# Side-chain substitutions in a minibinder against the cell wall protein PhiA

A binder for this site on PhiA, a cell wall protein of Metschnikowia bicuspidata, has to satisfy two kinds of chemistry at once. The surface is built mostly from loops, in which aromatic and aliphatic side chains lie among aspartates and backbone polar groups. Covering the nonpolar parts risks stripping water from their polar neighbours without giving them new partners.

Target sequence: MKLLAALPLILPAVNAVTLCKDFRLKVEAGIYDGAFVRKSPDNPYYVIDTSGSSGEIFELVENILVDSDQVSLIVGNSGEVRGALTDEVPIPGFFFFDNNYDLKLKSGDDFYVCDTDPARWDIFGLGVVNKNWCTKVELVKARLQLNCAPWD

Starting 76-residue minibinder: SIRSIMMRLLELAKDNPEMMQALPELKFLIVKAERTGNYDLAEERVEQLIERFSGHPEVVELLEQVKRIVQEEKRQ

Predicted complex (target, then binder):
């Protein structure tokens, strides 16, 4: 249910400031199609898992992606997508493109799903660095989440 | 076991970039098939890989073993 009548429709033309709540991220298309992004159980890295679970619940606030534990996501120095440590200050870098559907990075980097530990069959790492054991993926907002603009 | 065969494939693949990209995808499809009970995509993929790597008899032998296991699982 959205609040309609009291809000003026004044949109700055240039910046894609997005406020989205209660969405999941999933891979669209390809071999990994339909797999959801979640936090690894053992560490702050984000992964896709093979269980078919519904994944992590996120919100996007002023280009900062935040998980259900209120931990901000960052791209680490090695290209891994992970939760920020308590002494790290997240830099706004995430936004939705194409009718608030496709997740993108302001850096222009692509997302990759990587088999970072070949002996481990339950999870695949999420990052922004392409390696031979990685596949480029598109991450999309999952579930009916229509409120990805200040006015909706 | 299918996992031990896949680990042997990954050992063979470490110096071959084309295999290094292909085998993780097959690995994912096998686990998806185990979870859902539907092995059609895994079978289709392993058949494609056998054809694709036909010039590597040692790889094909292992992929044929994977294919047999996948086909046996489909019959159940």
């Amino acid at each position: 249910m959205k609040l309609l009548a009291a809000l003026p429709l004044i949109l700055p033309a240039v910046n894609a400031v997005t406020l989205c709540k209660d969405f999941r991220l999933k891979v669209e298309a390809g071999i990994y199609d339909g797999a959801f992004v979640r936090k690894s159980p053992d560490n702050p890295y984000y992964v896709i898992d093979t269980s078919g679970s519904s994944g992590e619940i996120f919100e996007l606030v002023e280009n900062i992606l935040v998980d259900s534990d209120q931990v901000s996501l960052i791209v680490g120095n090695s290209g891994e997508v992970r939760g920020a440590l308590t002494d790290e200050v997240p830099i706004p870098g995430f936004f939705f493109f194409d009718n608030n559907y496709d997740l993108k990075l302001k850096s222009g980097d692509d997302f990759y799903v990587c088999d970072t530990d070949p002996a481990r069959w339950d999870i695949f790492g999420l990052g922004v660095v392409n390696k031979n054991w990685c596949t480029k993926v598109e991450l999309v907002k999952a579930r009916l989440q229509l409120n990805c603009a200040p006015w909706d | 076991s299918i996992r031990s065969i896949m680990m042997r494939l990954l050992e063979l693949a470490k110096d071959n970039p084309e295999m290094m990209q292909a085998l993780p995808e097959l690995k994912f499809l096998i686990v998806k098939a185990e979870r859902t009970g539907n092995y059609d995509l895994a079978e289709e993929r392993v058949e494609q890989l056998i054809e694709r790597f036909s010039g590597h008899p040692e790889v094909v032998e292992l992929l044929e073993q994977v294919k047999r296991i996948v086909q046996e699982e489909k019959r159940q």

All structures and binding effects described here were computed, not measured, and may be mistaken. Each mutant was made from, and compared with, the best design so far, called the incumbent. Substitutions always refer to the binder.

## P24N

In the binder's second helix, P24 lay against target D115 and W133. With asparagine there, predicted binding was much weaker, and no reliable complex emerged. The longer amide may have fitted poorly in the space occupied by the compact ring.

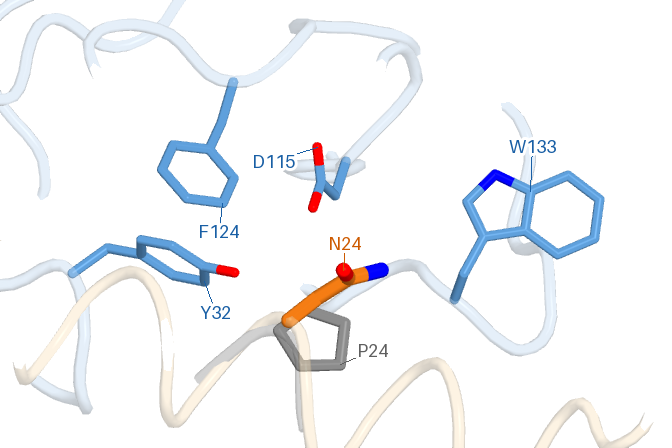
P24N near target Y32, D115, F124 and W133, with the old side chain gray, the new one orange and target residues blue. Dashes in these pictures mark polar contacts in a single prediction; the text follows the consensus of the predictions, so the two can differ.

## M7H

M7, in the first helix, covered target P118 and A119. Histidine was far inferior by the score and left the binding mode uncertain. A rigid, polar ring probably suited this small nonpolar patch less well than flexible methionine.

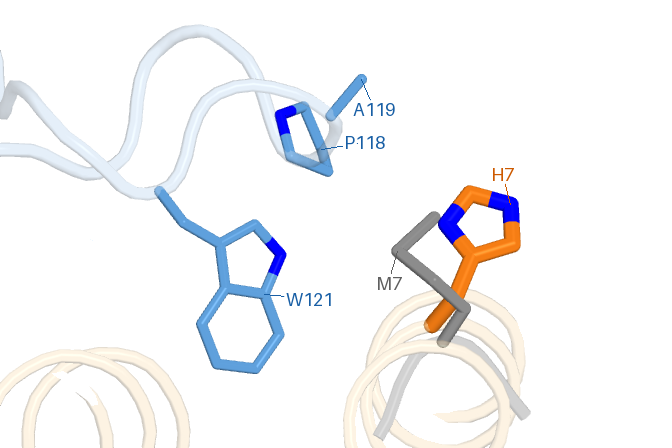
M7H with target P118, A119 and W121.

## R35Q

R35 of the second helix hydrogen-bonded to the target backbone at T50 and touched S51 and G52. Glutamine reduced predicted binding, and the mutant could not be placed with confidence. The shorter, neutral side chain may have fallen short of that loop.

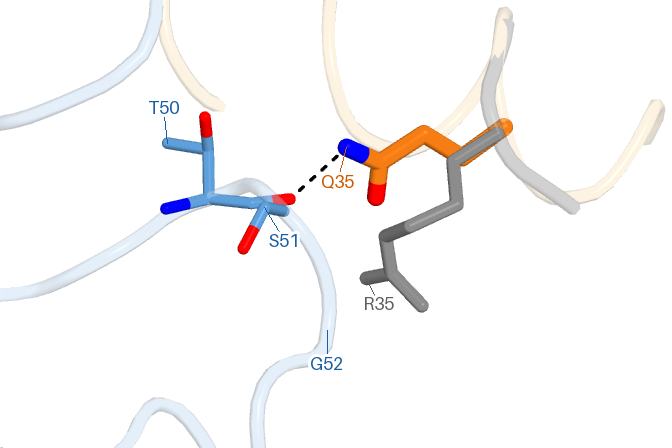
R35Q beside target T50, S51 and G52.

## I30F

The second-helix residue I30 rested on target W121. On substitution with phenylalanine, the modelled interface deteriorated sharply and had no dependable geometry. Hydrophobicity was retained, so the bulk or shape of the ring was the likelier problem.

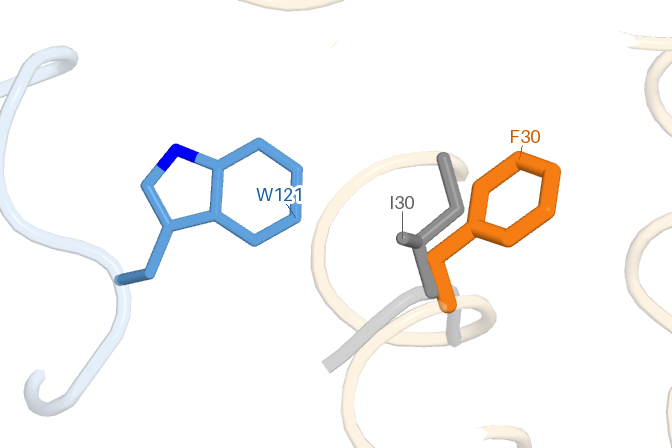
I30F next to target W121.

## R3I

R3 reached target W121 from the first helix. Predicted binding was greatly reduced with isoleucine, and the docking became unreliable. A short, branched side chain presumably could not lie along the indole as arginine could.

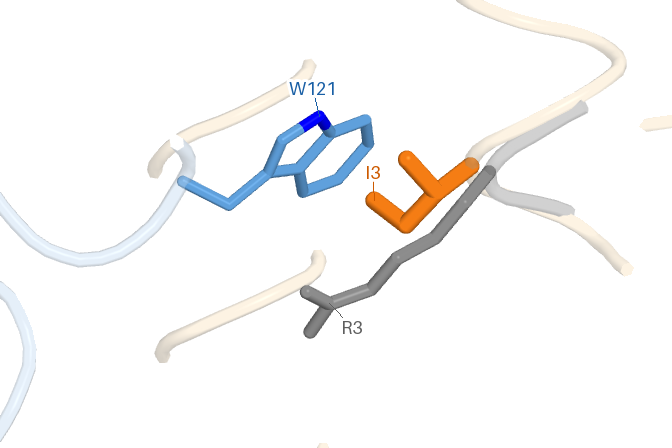
R3I and target W121, with the mutant overlaid on the earlier design's pose.

## L29F

L29, in the second helix, made a nonpolar contact with target I31. The phenylalanine mutant was far inferior by the score, with no well-defined complex. Its larger, flat side chain may have disrupted a close aliphatic fit.

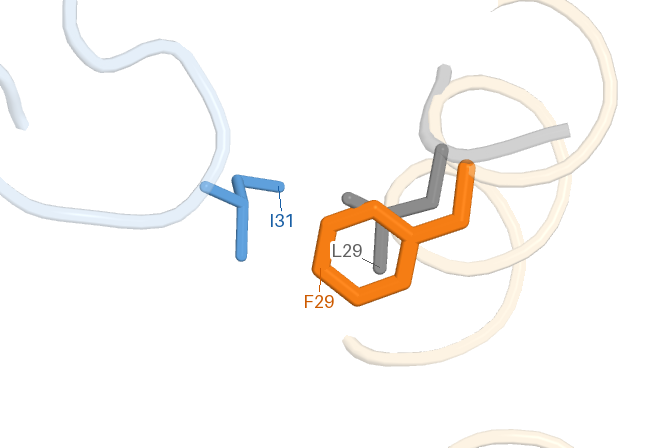
L29F alongside target I31.

## L29E

The same leucine, in contact with target I31, was next replaced by glutamate. Predicted binding was much weaker and the binder's position uncertain. A carboxylate is a poor partner for isoleucine, and together the two mutants suggested that both shape and nonpolar character mattered here.

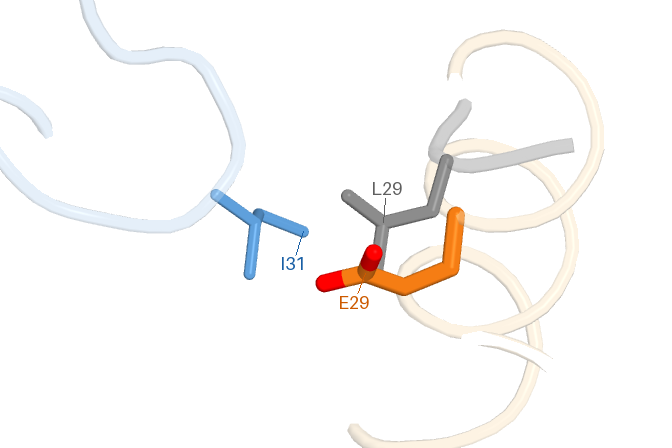
L29E alongside target I31.

## F28S

F28 projected from the second helix among target I31, Y32, T50 and F124. Serine caused a large deterioration of the modelled interface, leaving no credible arrangement. Removing the ring probably left this largely hydrophobic patch uncovered.

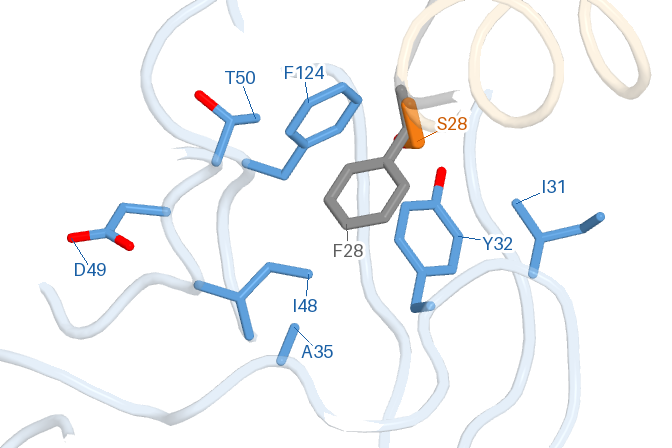
F28S overlaid on the earlier design's pose, among target I31, Y32, A35, I48, D49, T50 and F124.

## R3Y

Tyrosine was placed at binder position 3, where arginine had leaned on target W121. Predicted binding was reduced, though less severely than with isoleucine, and the complex was poorly determined. An aromatic ring apparently could not stand in for arginine's long, cationic side chain.

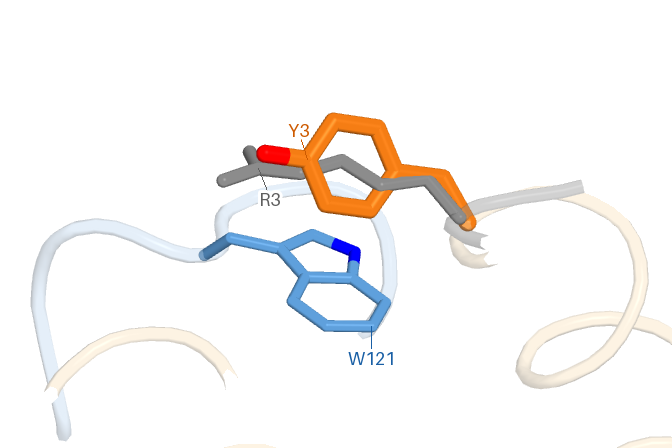
R3Y next to target W121.

## Q21L

Q21, in the second helix, formed a main-chain hydrogen bond with the backbone of target N132. Leucine was much inferior by the score and gave no trustworthy pose. That contact did not explain the result, since leucine has the same backbone groups.

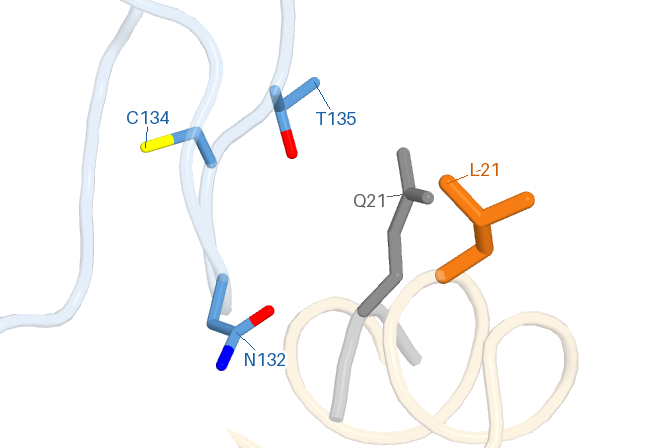
Q21L near target N132, C134 and T135.

## M7R

Arginine replaced the binder methionine that covered target P118 and A119. The modelled interface deteriorated greatly, and the binding mode was unresolved. As with histidine, a polar group was probably ill suited to these nonpolar side chains.

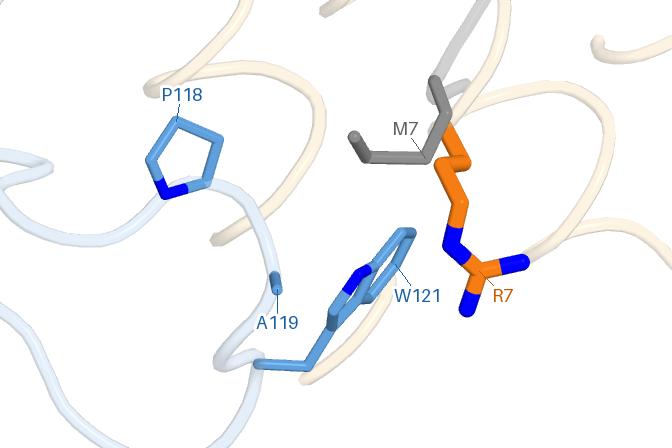
M7R with target P118, A119 and W121.

## P24S

Binder P24, adjoining target D115 and W133, was changed to serine. Predicted binding improved, and P24S became the incumbent. S24 no longer touched W133 but stayed against D115 and hydrogen-bonded to it. Binder Q21 gained contact with target W133, and binder E25 with target Y32, while binder M20 and Q21 lost their links to target N132. Given the asparagine result, polarity alone was insufficient; serine probably supplied a donor small enough to fit beside the aspartate.

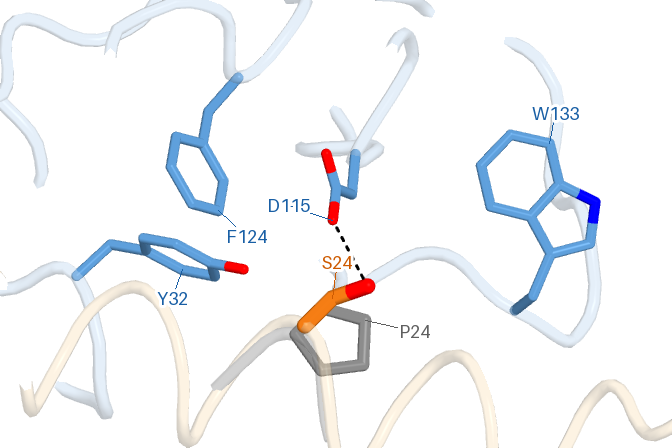
P24S near target Y32, D115, F124 and W133.

## R45Y

R45, in the binder's third helix, had no persistent contact with the target. The tyrosine mutant was superior by the score and was carried forward, making the incumbent P24S/R45Y. Y45 lay against target I31, probably extending the nonpolar cover that the second helix gave this residue.

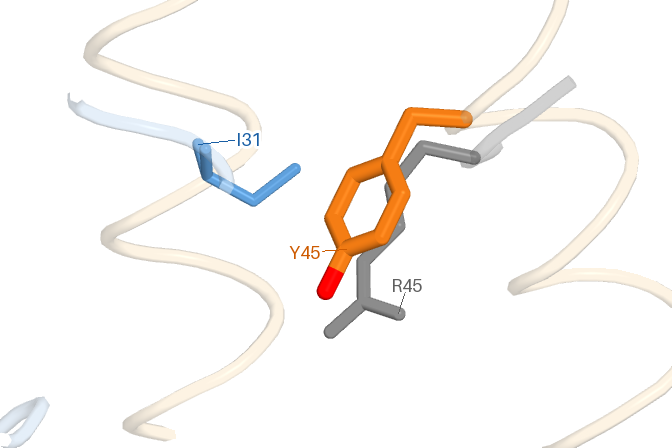
R45Y with target I31.

## E25S

In the incumbent's second helix, E25 touched target I31 and Y32 and hydrogen-bonded to T135. Serine made predicted binding much weaker, with no convincing placement of the binder. It was probably too short either to reach the threonine or to provide the same packing.

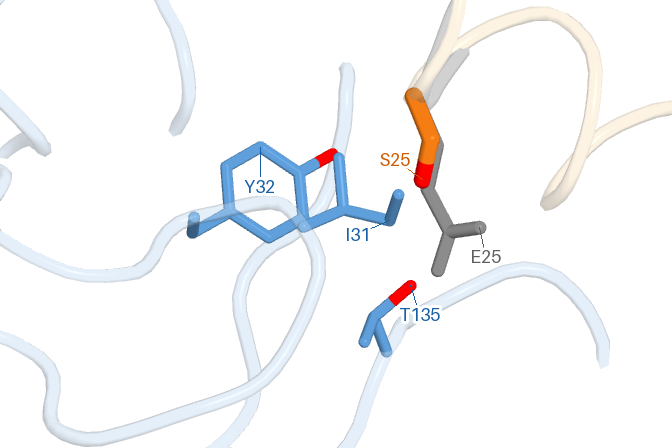
E25S overlaid on the earlier design's pose, near target I31, Y32 and T135.

## F28E

Binder F28 now sat among target Y32, A35, I48, T50 and F124. With glutamate, predicted binding was greatly reduced and the pose indeterminate. As with serine, the aromatic surface was lost, and burying a charge in its place would probably have been costly.

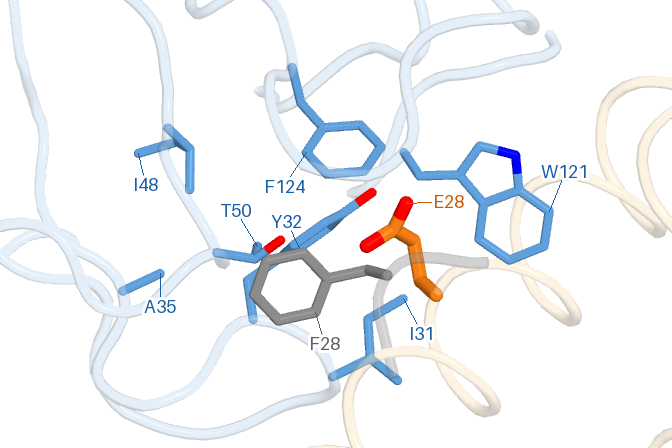
F28E among target I31, Y32, A35, I48, T50, W121 and F124.

## K27R

K27, in the second helix, formed a salt bridge with target D115, lay against W121 and F124, and hydrogen-bonded to the backbone of D117, P118 and R120. The arginine mutant was inferior by the score. R27 kept the salt bridge and aromatic contacts but exchanged those backbone bonds for bonding to the main chain of W121, while binder V31 gained contact with target D122. The loop seemed better matched to a compact ammonium group than to a broad guanidinium.

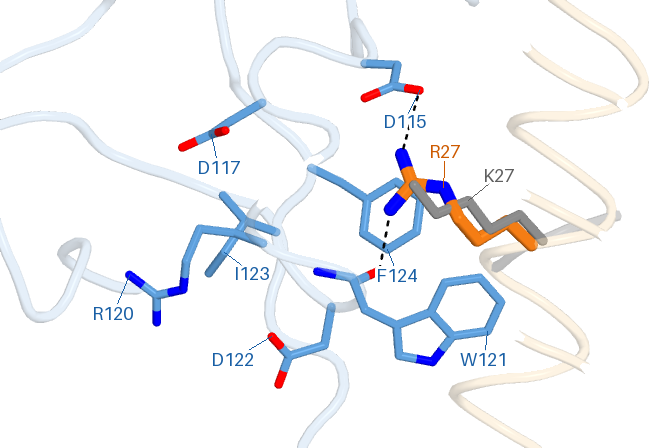
K27R amid target D115, D117, R120, W121, D122, I123 and F124.

## K27V

Valine was then substituted for the same lysine, which bridged target D115 and the neighbouring loop backbone. The modelled interface deteriorated severely, and no stable placement was found. Valine has neither the reach nor the charge of lysine, and presumably left the aspartate and carbonyls without a partner.

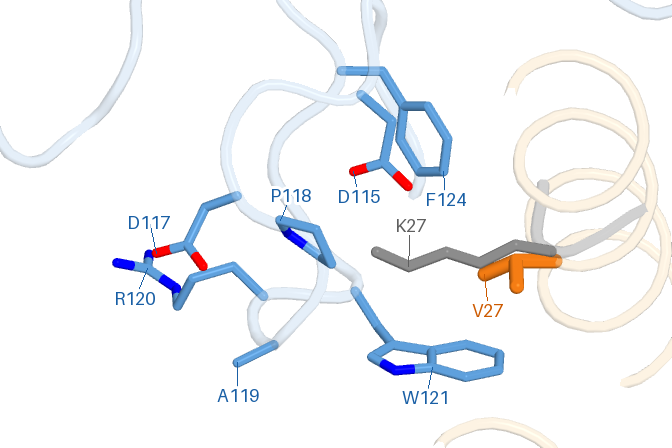
K27V overlaid on the earlier design's pose, amid target D115, D117, P118, A119, R120, W121 and F124.

## R3Q

Glutamine took the place of binder R3 against target W121. Predicted binding was weaker. Q3 still touched the tryptophan, although binder F28 lost contact with target A35. All three replacements at this position removed the positive charge, consistent with a cation–π contribution from arginine but not proving one.

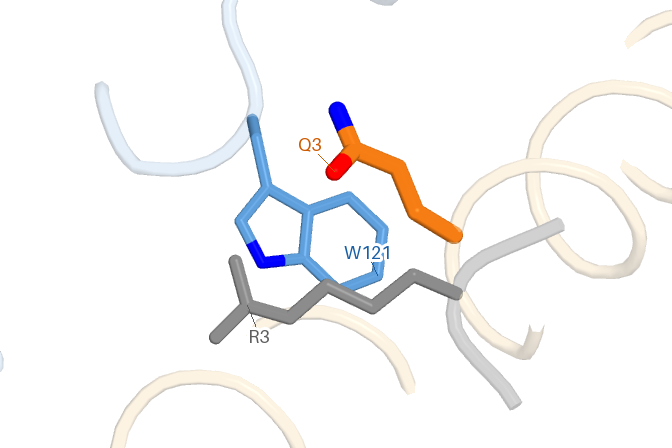
R3Q next to target W121.

## V31A

Binder V31, in the second helix, contacted target T50 and W121. Alanine improved predicted binding, and the substitution was retained. A31 made only marginal contact with either residue, so added packing there did not account for the gain. The smaller side chain may have let the helix settle more comfortably against the target.

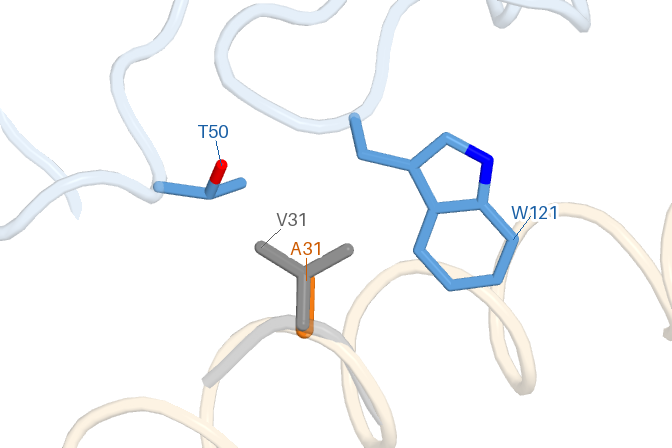
V31A with target T50 and W121.

## What the predictions favor at this site

The best design overall was P24S/R45Y/V31A. It was far superior to the starting design by the score, and its interface was modelled with confidence.

Final sequence: SIRSIMMRLLELAKDNPEMMQALSELKFLIAKAERTGNYDLAEEYVEQLIERFSGHPEVVELLEQVKRIVQEEKRQ

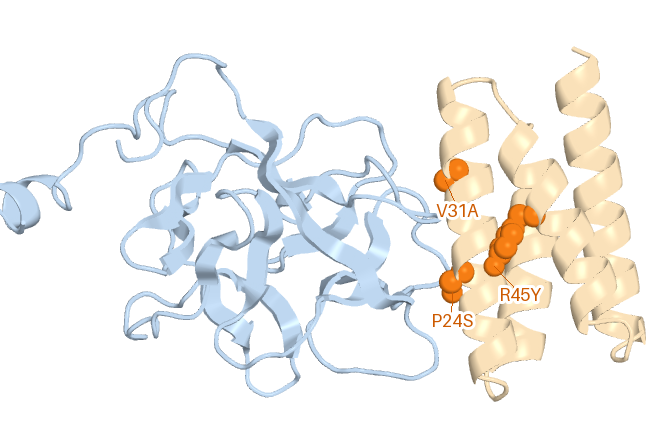
The final complex, with the target pale blue, the binder pale orange and side chains that differ from the start as orange spheres.

The second helix carried most of the modelled interface. At its centre, the predictions favored lysine at binder position 27, pairing with target D115 and the adjacent loop backbone, and phenylalanine at 28, covering the patch around target Y32 and F124. Small residues were preferred nearby: serine at 24 beside target D115, and alanine at 31 near target T50 and W121.

Around this centre, target I31 was best served by binder L29 and Y45, target W121 by binder R3 and I30, and target P118 and A119 by binder M7. Long polar side chains were favored at the margins, with binder E25 bonding to target T135, Q21 to the backbone of target C134, and R35 lying along target S51 and G52.

The changes to avoid, on these predictions, were polar or charged replacements at binder positions 7, 28 and 29, phenylalanine at 29 or 30, asparagine at 24, leucine at 21, and shorter side chains at 25 or 35. Removing the positive charge at 3 or 27 was also disfavored, and at 27 even arginine fell short of lysine.